The starting design is a 66-residue minibinder that lays one helix and one strand against its target, the regulatory protein AsnC. All structures and binding outcomes here are computed predictions, and none has been measured in an assay.

Target sequence: MAEIYQIDNLDRGILNALMENARTPYAELAKNFSVSPGTIHVRVEKMKQAGIITGTRVDIDPKQLGYDVCCFIGIILKSAKDYPSALKKLENLEEVVEAYYTTGHYSVFIKVMCRSIDALQQVLINKIQTIDEIQSTETLISLQNPIMRTITP

Starting binder sequence: MTFGEMLRALFAIVDEFKARGLVDRARAVIRWKKNPNRPPDSNKGDEVELVAYLGDRVRLRIRKRL

On the binder's first helix, Phe3, Leu7 and Phe11 cover a largely hydrophobic face of the target helix running from Ile117 to Ile125. The binder's first strand pairs with a target strand, with backbone hydrogen bonds from Ile30 to target Thr139 and from Trp32 to target Thr137. Just beyond it, binder Lys34 reaches into a target loop.

Each candidate is made from the best design so far, called the parent sequence, and compared with it. All residues cited with numbers of 69 or above belong to the target, and the rest to the binder.

## Candidate 1: K33D

K33D is predicted to render the binder far less potent. Lys33, on the first strand, only grazes target Gln135 and Ser136. Aspartate hydrogen-bonds to Gln135 and rests against Ser136, but the binder shifts, and Phe3, Leu7 and Arg8 each give up a contact with the target helix. That disturbance may outweigh the local gain.

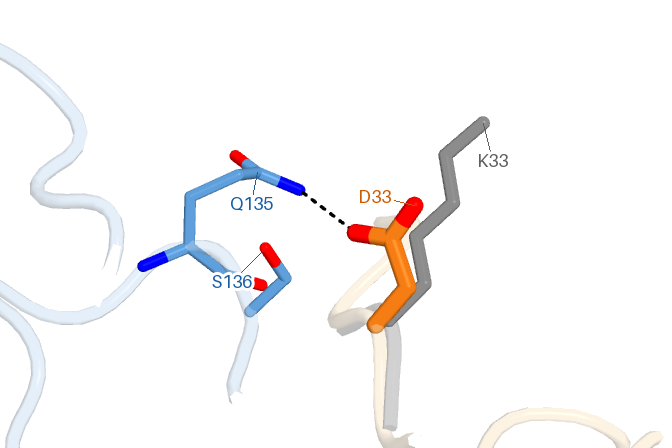
K33D beside target Gln135 and Ser136, with the old side chain in gray, the new one in orange and target residues in blue. Only one of the repeated predictions is pictured each time, with dashes for its possible hydrogen bonds; the discussion ignores those that don't recur across predictions.

## Candidate 2: L10S

Under L10S, interaction with the target is expected to be disfavoured. Leu10 reaches from the first helix to target Ile141, which the small, polar serine scarcely meets. Losing this hydrophobic cover is a likely cause, although packing also changes at Phe3, Leu7 and Trp32.

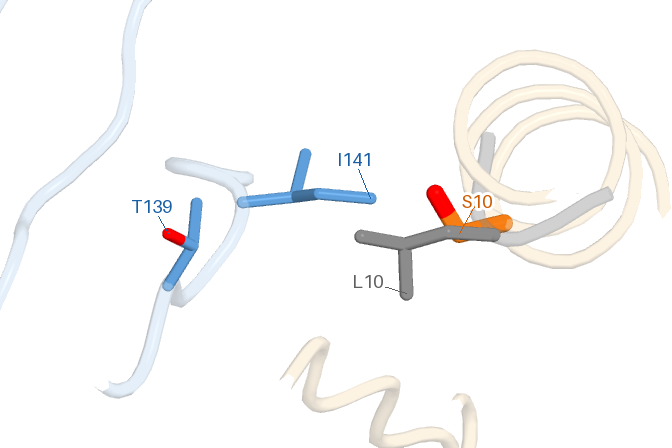
L10S with target Thr139 and Ile141.

## Candidate 3: L7S

Relative to the parent sequence, L7S gives a much poorer predicted binder. Leu7, on the first helix, nests among target Ile117, Leu120, Gln121 and Leu124. With serine there, the binder cannot be placed reliably, which suggests that nonpolar bulk is needed to seat one helix against the other.

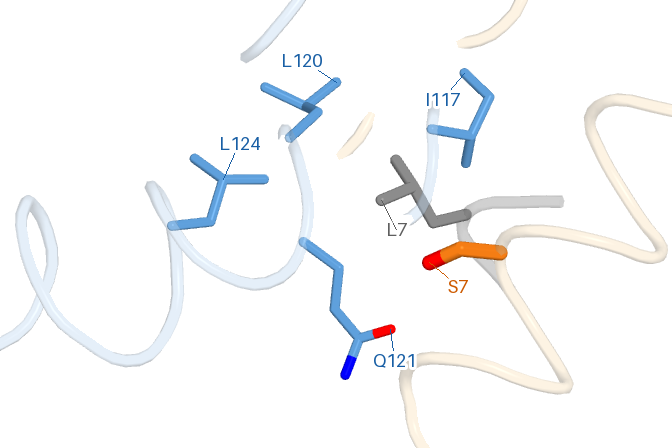
L7S with target Ile117, Leu120, Gln121 and Leu124.

## Candidate 4: L7F/R8V/F11M/V14P

Set against the parent sequence, L7F/R8V/F11M/V14P shows far inferior computed binding. All four replacements lie in the first helix. Phe7 loses target Leu120, and Val8 forfeits the salt bridge to Asp118. Where Phe11 spans target Val69, Ile117, Leu120 and Ile141, methionine keeps only Ile117. Pro14 leaves Ile141 and Leu143 and may also distort the helix. The cost cannot be assigned to any one change.

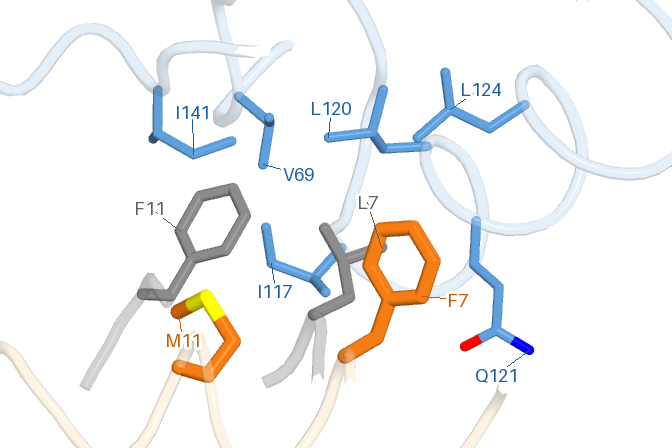
L7F and F11M with target Val69, Ile117, Leu120, Gln121, Leu124 and Ile141.

## Candidate 5: L10E/F11R/W32Y/K34Y

The prediction is that L10E/F11R/W32Y/K34Y greatly weakens the interface. No dependable bound arrangement emerges, so only the old contacts offer clues. Charges replace Leu10 and Phe11 at the hydrophobic patch around target Ile141, probably a poor match. Tyrosine offers less surface than Trp32 to target Leu124 and Ile125, and lacks the ammonium group with which Lys34 bonds to the target loop.

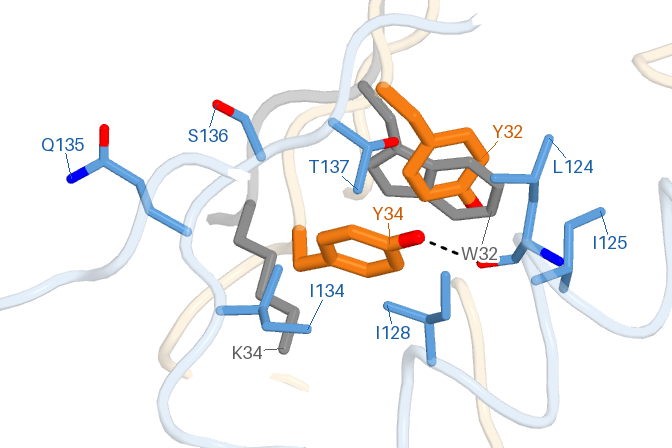
K34Y and W32Y with target Leu124, Ile125, Ile128 and Ile134 through Thr137.

## Candidate 6: K18F

With K18F introduced, predicted affinity falls. Lys18, late in the first helix, lies against target Leu143, whereas phenylalanine meets Gln144 instead. Binder Val29 also loses its contact with Glu138. The ring may gain little from its polar neighbour.

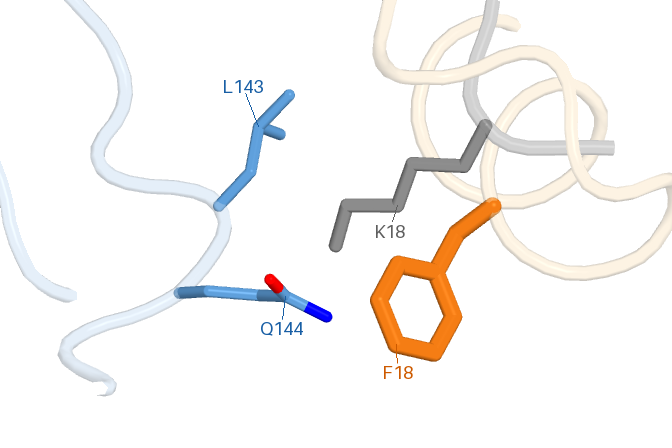
K18F with target Leu143 and Gln144.

## Candidate 7: F3I/L10V/F11Y/R31D

F3I/L10V/F11Y/R31D renders the modelled binder far less potent. On the helix, Ile3 loses target Leu124, Val10 hardly reaches Ile141, and Tyr11 loses Leu120. On the strand, Asp31 removes the salt bridge to target Glu138 and puts a like charge near it. Thinner packing and repulsion could both contribute. The starting design remains the parent sequence.

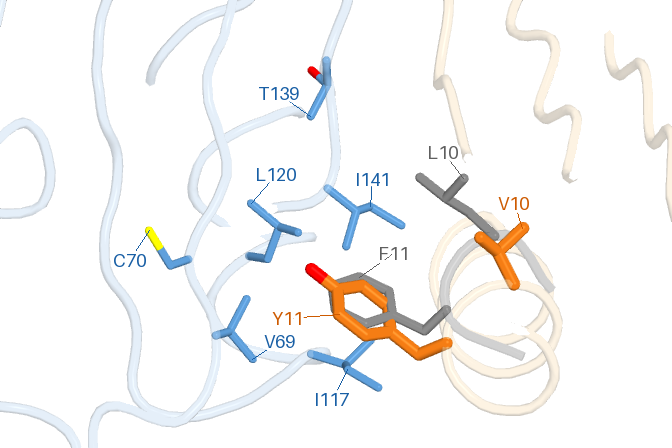
F11Y and L10V with target Val69, Cys70, Ile117, Leu120, Thr139 and Ile141.

## Candidate 8: D15E

Under D15E, interaction with the target is predicted to be favoured. Neither acid makes a lasting target contact from this position in the first helix, and Arg8, Lys18 and Lys34 each lose some packing, so the contacts do not explain the gain. Glutamate generally suits a helix better than aspartate and may steady the fold. D15E is carried forward.

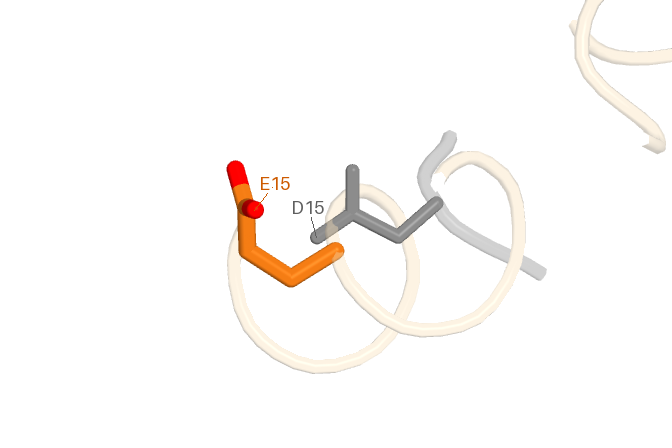
D15E, with no target residue near enough to be drawn.

## Candidate 9: L50V

Relative to the new parent sequence, L50V makes an essentially equivalent predicted binder. Position 50 is on the second strand, where neither leucine nor valine steadily engages the target. Small shifts elsewhere, including the loss of Leu7's contact with target Leu120, have no evident net effect. The parent sequence is kept.

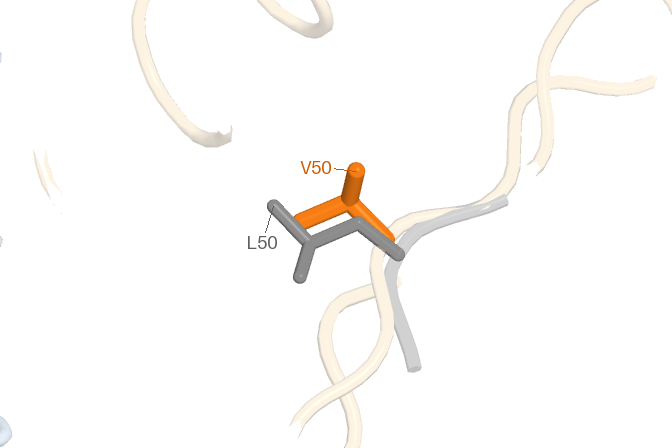
L50V, with no target residue close enough to appear.

## Candidate 10: K33D

Set against the parent sequence that now carries Glu15, K33D is far inferior in computed binding. Lys33 again only brushes target Gln135 and Ser136, but this time the aspartate variant finds no reliable placement. Such light contacts hardly account for the result; the charge reversal, or aspartate's low preference for strands, may matter in this sequence context.

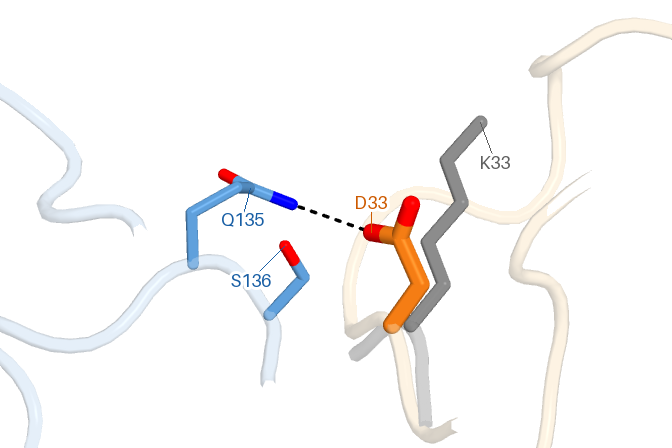
K33D with target Gln135 and Ser136.

## Candidate 11: V23A

In the prediction, V23A leaves the interface about as strong as before. Val23, in the loop after the first helix, leans on target Leu143 and Gln144, while alanine makes only glancing contact with them. Hydrophobic packing at this edge appears to contribute little. The replacement is not retained.

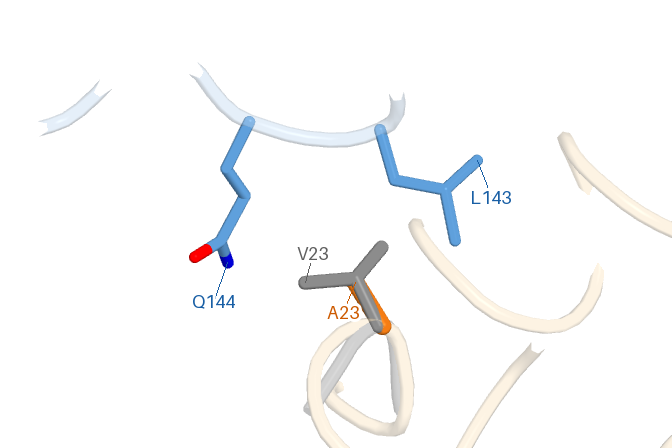
V23A with target Leu143 and Gln144.

## Candidate 12: I13Q/V23T/K33D/L50V

With I13Q/V23T/K33D/L50V introduced, predicted affinity rises. Thr23, similar in shape to valine but bearing a hydroxyl, trades packing for a hydrogen bond to target Gln144. Asp33 settles against Ser136, while positions 13 and 50 still have no steady target partner. Elsewhere, Ile30 and Trp32 gain contact with target Leu124, and Leu7 loses Leu120.

The new hydrogen bond is a plausible contributor, but no candidate isolates it. K33D, damaging twice on its own, is tolerated in this company, so its effect evidently depends on context. All four replacements enter the parent sequence.

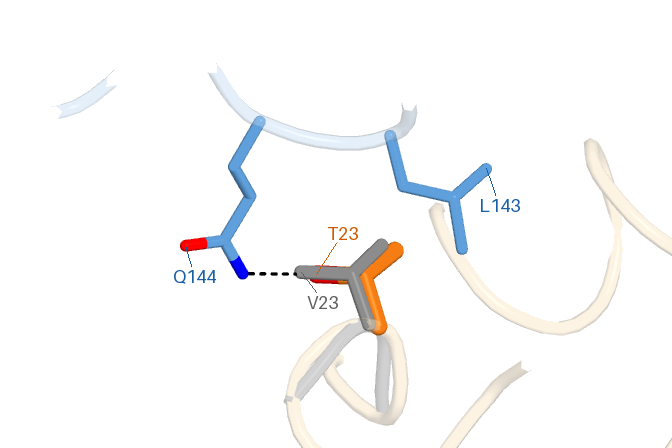
V23T with target Leu143 and Gln144.

## Candidate 13: V14L/A26T/I30F/R38Y

V14L/A26T/I30F/R38Y is expected to render the binder far less potent. Leu14 and Thr26 gain packing against target Ile141 and Leu143 respectively, and Phe30 keeps isoleucine's partners. However, Tyr38 loses the loop's hydrogen bond to target Gln129, Ala28 loses its backbone bond to Ile141, and Trp32 leaves Leu124. The added bulk may pry apart one end of the paired strands.

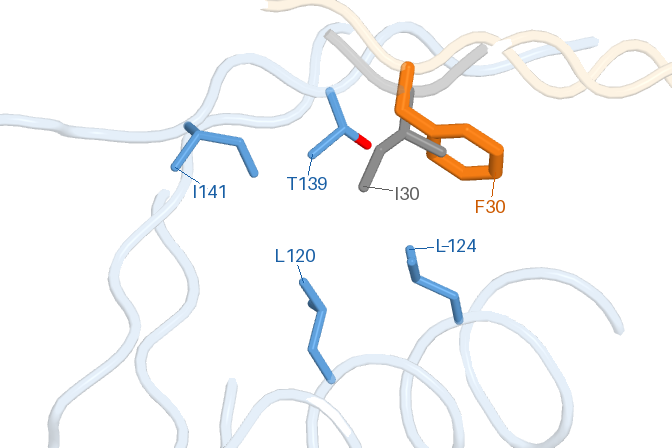
I30F with target Leu120, Leu124, Thr139 and Ile141.

## Candidate 14: D33T

Under D33T, the modelled interaction is essentially unaffected. Threonine lies against target Ser136 just as aspartate does, suggesting that this strand position does not need a negative charge. The parent sequence keeps Asp33.

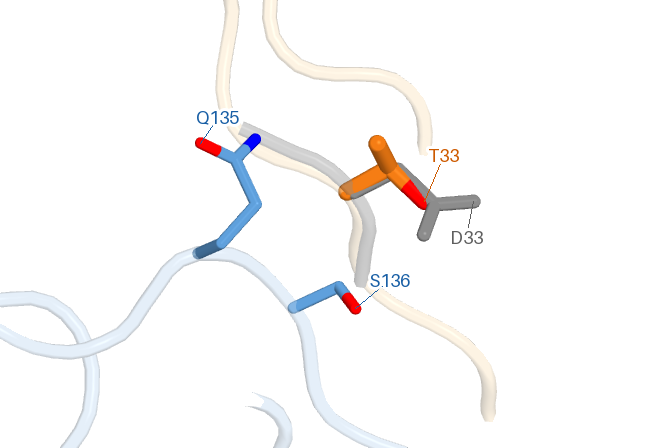
D33T with target Gln135 and Ser136.

## Candidate 15: V14K/I30V/R31H/D46E

Relative to the parent sequence, V14K/I30V/R31H/D46E makes a much poorer predicted binder. Val30 retains the backbone bond to target Thr139 but loses packing against it and Leu124. His31 still touches Glu138, without the salt bridge. Trp32 slips off the target helix toward the strand, and Lys34 loses its bond to Gln129. Lys14 gains contact with Ile141 and Leu143, though it brings a charge to nonpolar partners, and position 46 stays marginal. The losses along the strand are a likely, but unisolated, cause.

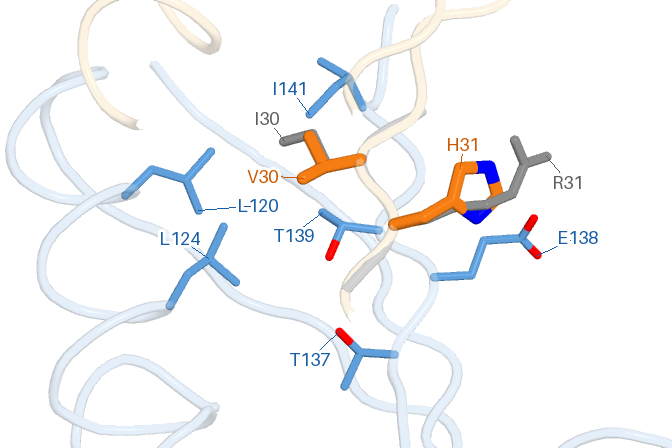
I30V and R31H with target Leu120, Leu124, Thr137, Glu138, Thr139 and Ile141.

## Candidate 16: F3M/R8Y/D33N/K34I

Set against the parent sequence, F3M/R8Y/D33N/K34I has far inferior computed binding. Ile34 preserves backbone pairing with target Gln135, but its side chain cannot donate lysine's hydrogen bonds to the backbone of Gln129, Ile131 and Ile134. Tyr8 exchanges the salt bridge to Asp118 for a hydrogen bond and packing, Met3 loses Leu124, and Asn33 loosens from Ser136. Removing two charged anchors may explain much of the decline.

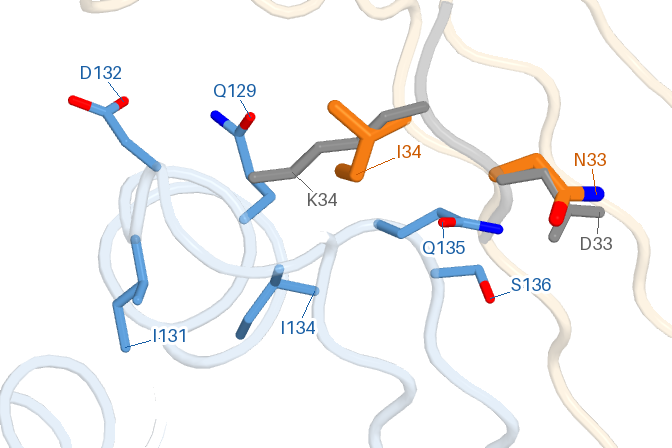
K34I and D33N with target Gln129, Ile131, Asp132, Ile134, Gln135 and Ser136.

## Candidate 17: R20A

R20A is predicted to leave the interface intact. Neither arginine nor alanine holds a target contact from this late position in the first helix, consistent with a side chain that binding can do without. The parent sequence is unchanged.

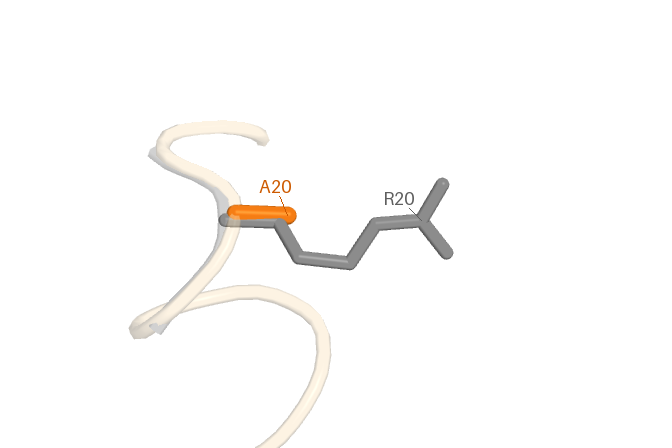
R20A, with no target residue within drawing range.

## Candidate 18: F3P/T23I/I30Q/R31H

With F3P/T23I/I30Q/R31H introduced, predicted affinity falls steeply. The binder's placement is too uncertain to assign new contacts. Proline removes the ring that covers target Leu124 and Ile125, and Ile23 has no hydroxyl to offer Gln144. Gln30 makes a hydrophobic position polar, and His31 is unlikely to sustain the salt bridge to Glu138. Any of these could contribute, and none is carried forward.

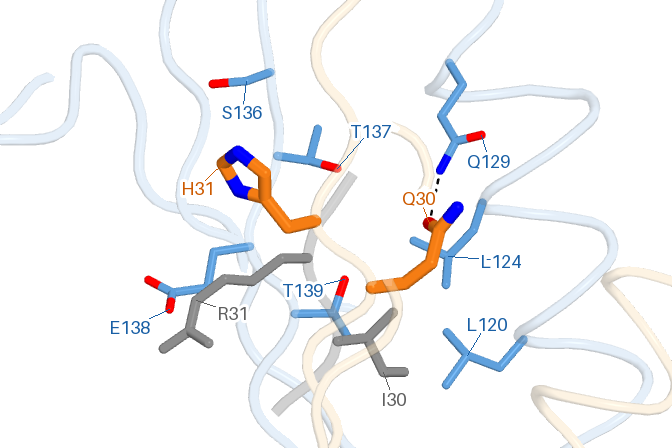
I30Q and R31H with target Leu120, Leu124, Gln129 and Ser136 through Thr139.

## The resulting design and what the target wants

The best design is candidate 12, which differs from the start by I13Q/D15E/V23T/K33D/L50V. It is predicted to bind far better than the starting design, and its interface is modelled with confidence.

Final binder sequence: MTFGEMLRALFAQVEEFKARGLTDRARAVIRWDKNPNRPPDSNKGDEVEVVAYLGDRVRLRIRKRL

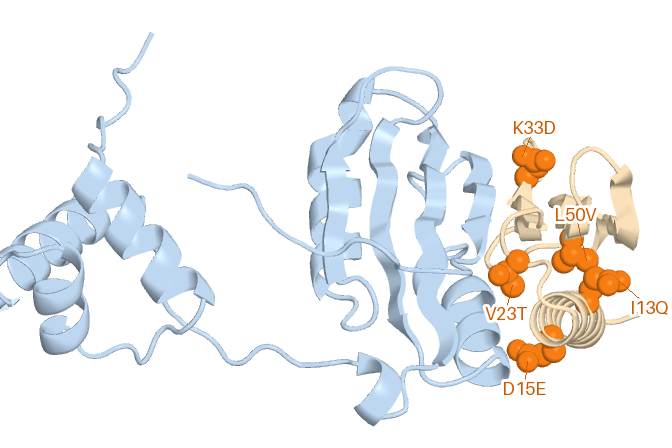
The whole final complex, with the target in pale blue, the binder in pale orange and side chains that differ from the start as orange spheres.

The predictions favour a binder that pairs its backbone with the target strand from Gln135 to Ile141 while covering the neighbouring hydrophobic surface. Aromatic Phe3, Phe11 and Trp32 and aliphatic Leu7 and Ile30 supply that cover. Single replacements in the starting design support leucine over serine at position 7 and, less strongly, at 10; the evidence for the other positions comes from contacts and combined changes.

Around this core, the predictions favour positive side chains on the binder: Arg8 for target Asp118, Arg31 for Glu138, Lys34 for the loop backbone and Arg38 for Gln129. Threonine at 23 suits target Gln144, and glutamate at 15 helps without steady contact. Positions 20 and 50 tolerate the smaller residues tried, while the effect of aspartate at 33 depends on the rest of the sequence. The changes to avoid, as far as these predictions go, are small polar or charged residues in the hydrophobic core, proline in the contacting helix, phenylalanine at 18, bulk that crowds the paired strands, and loss of the positive anchors.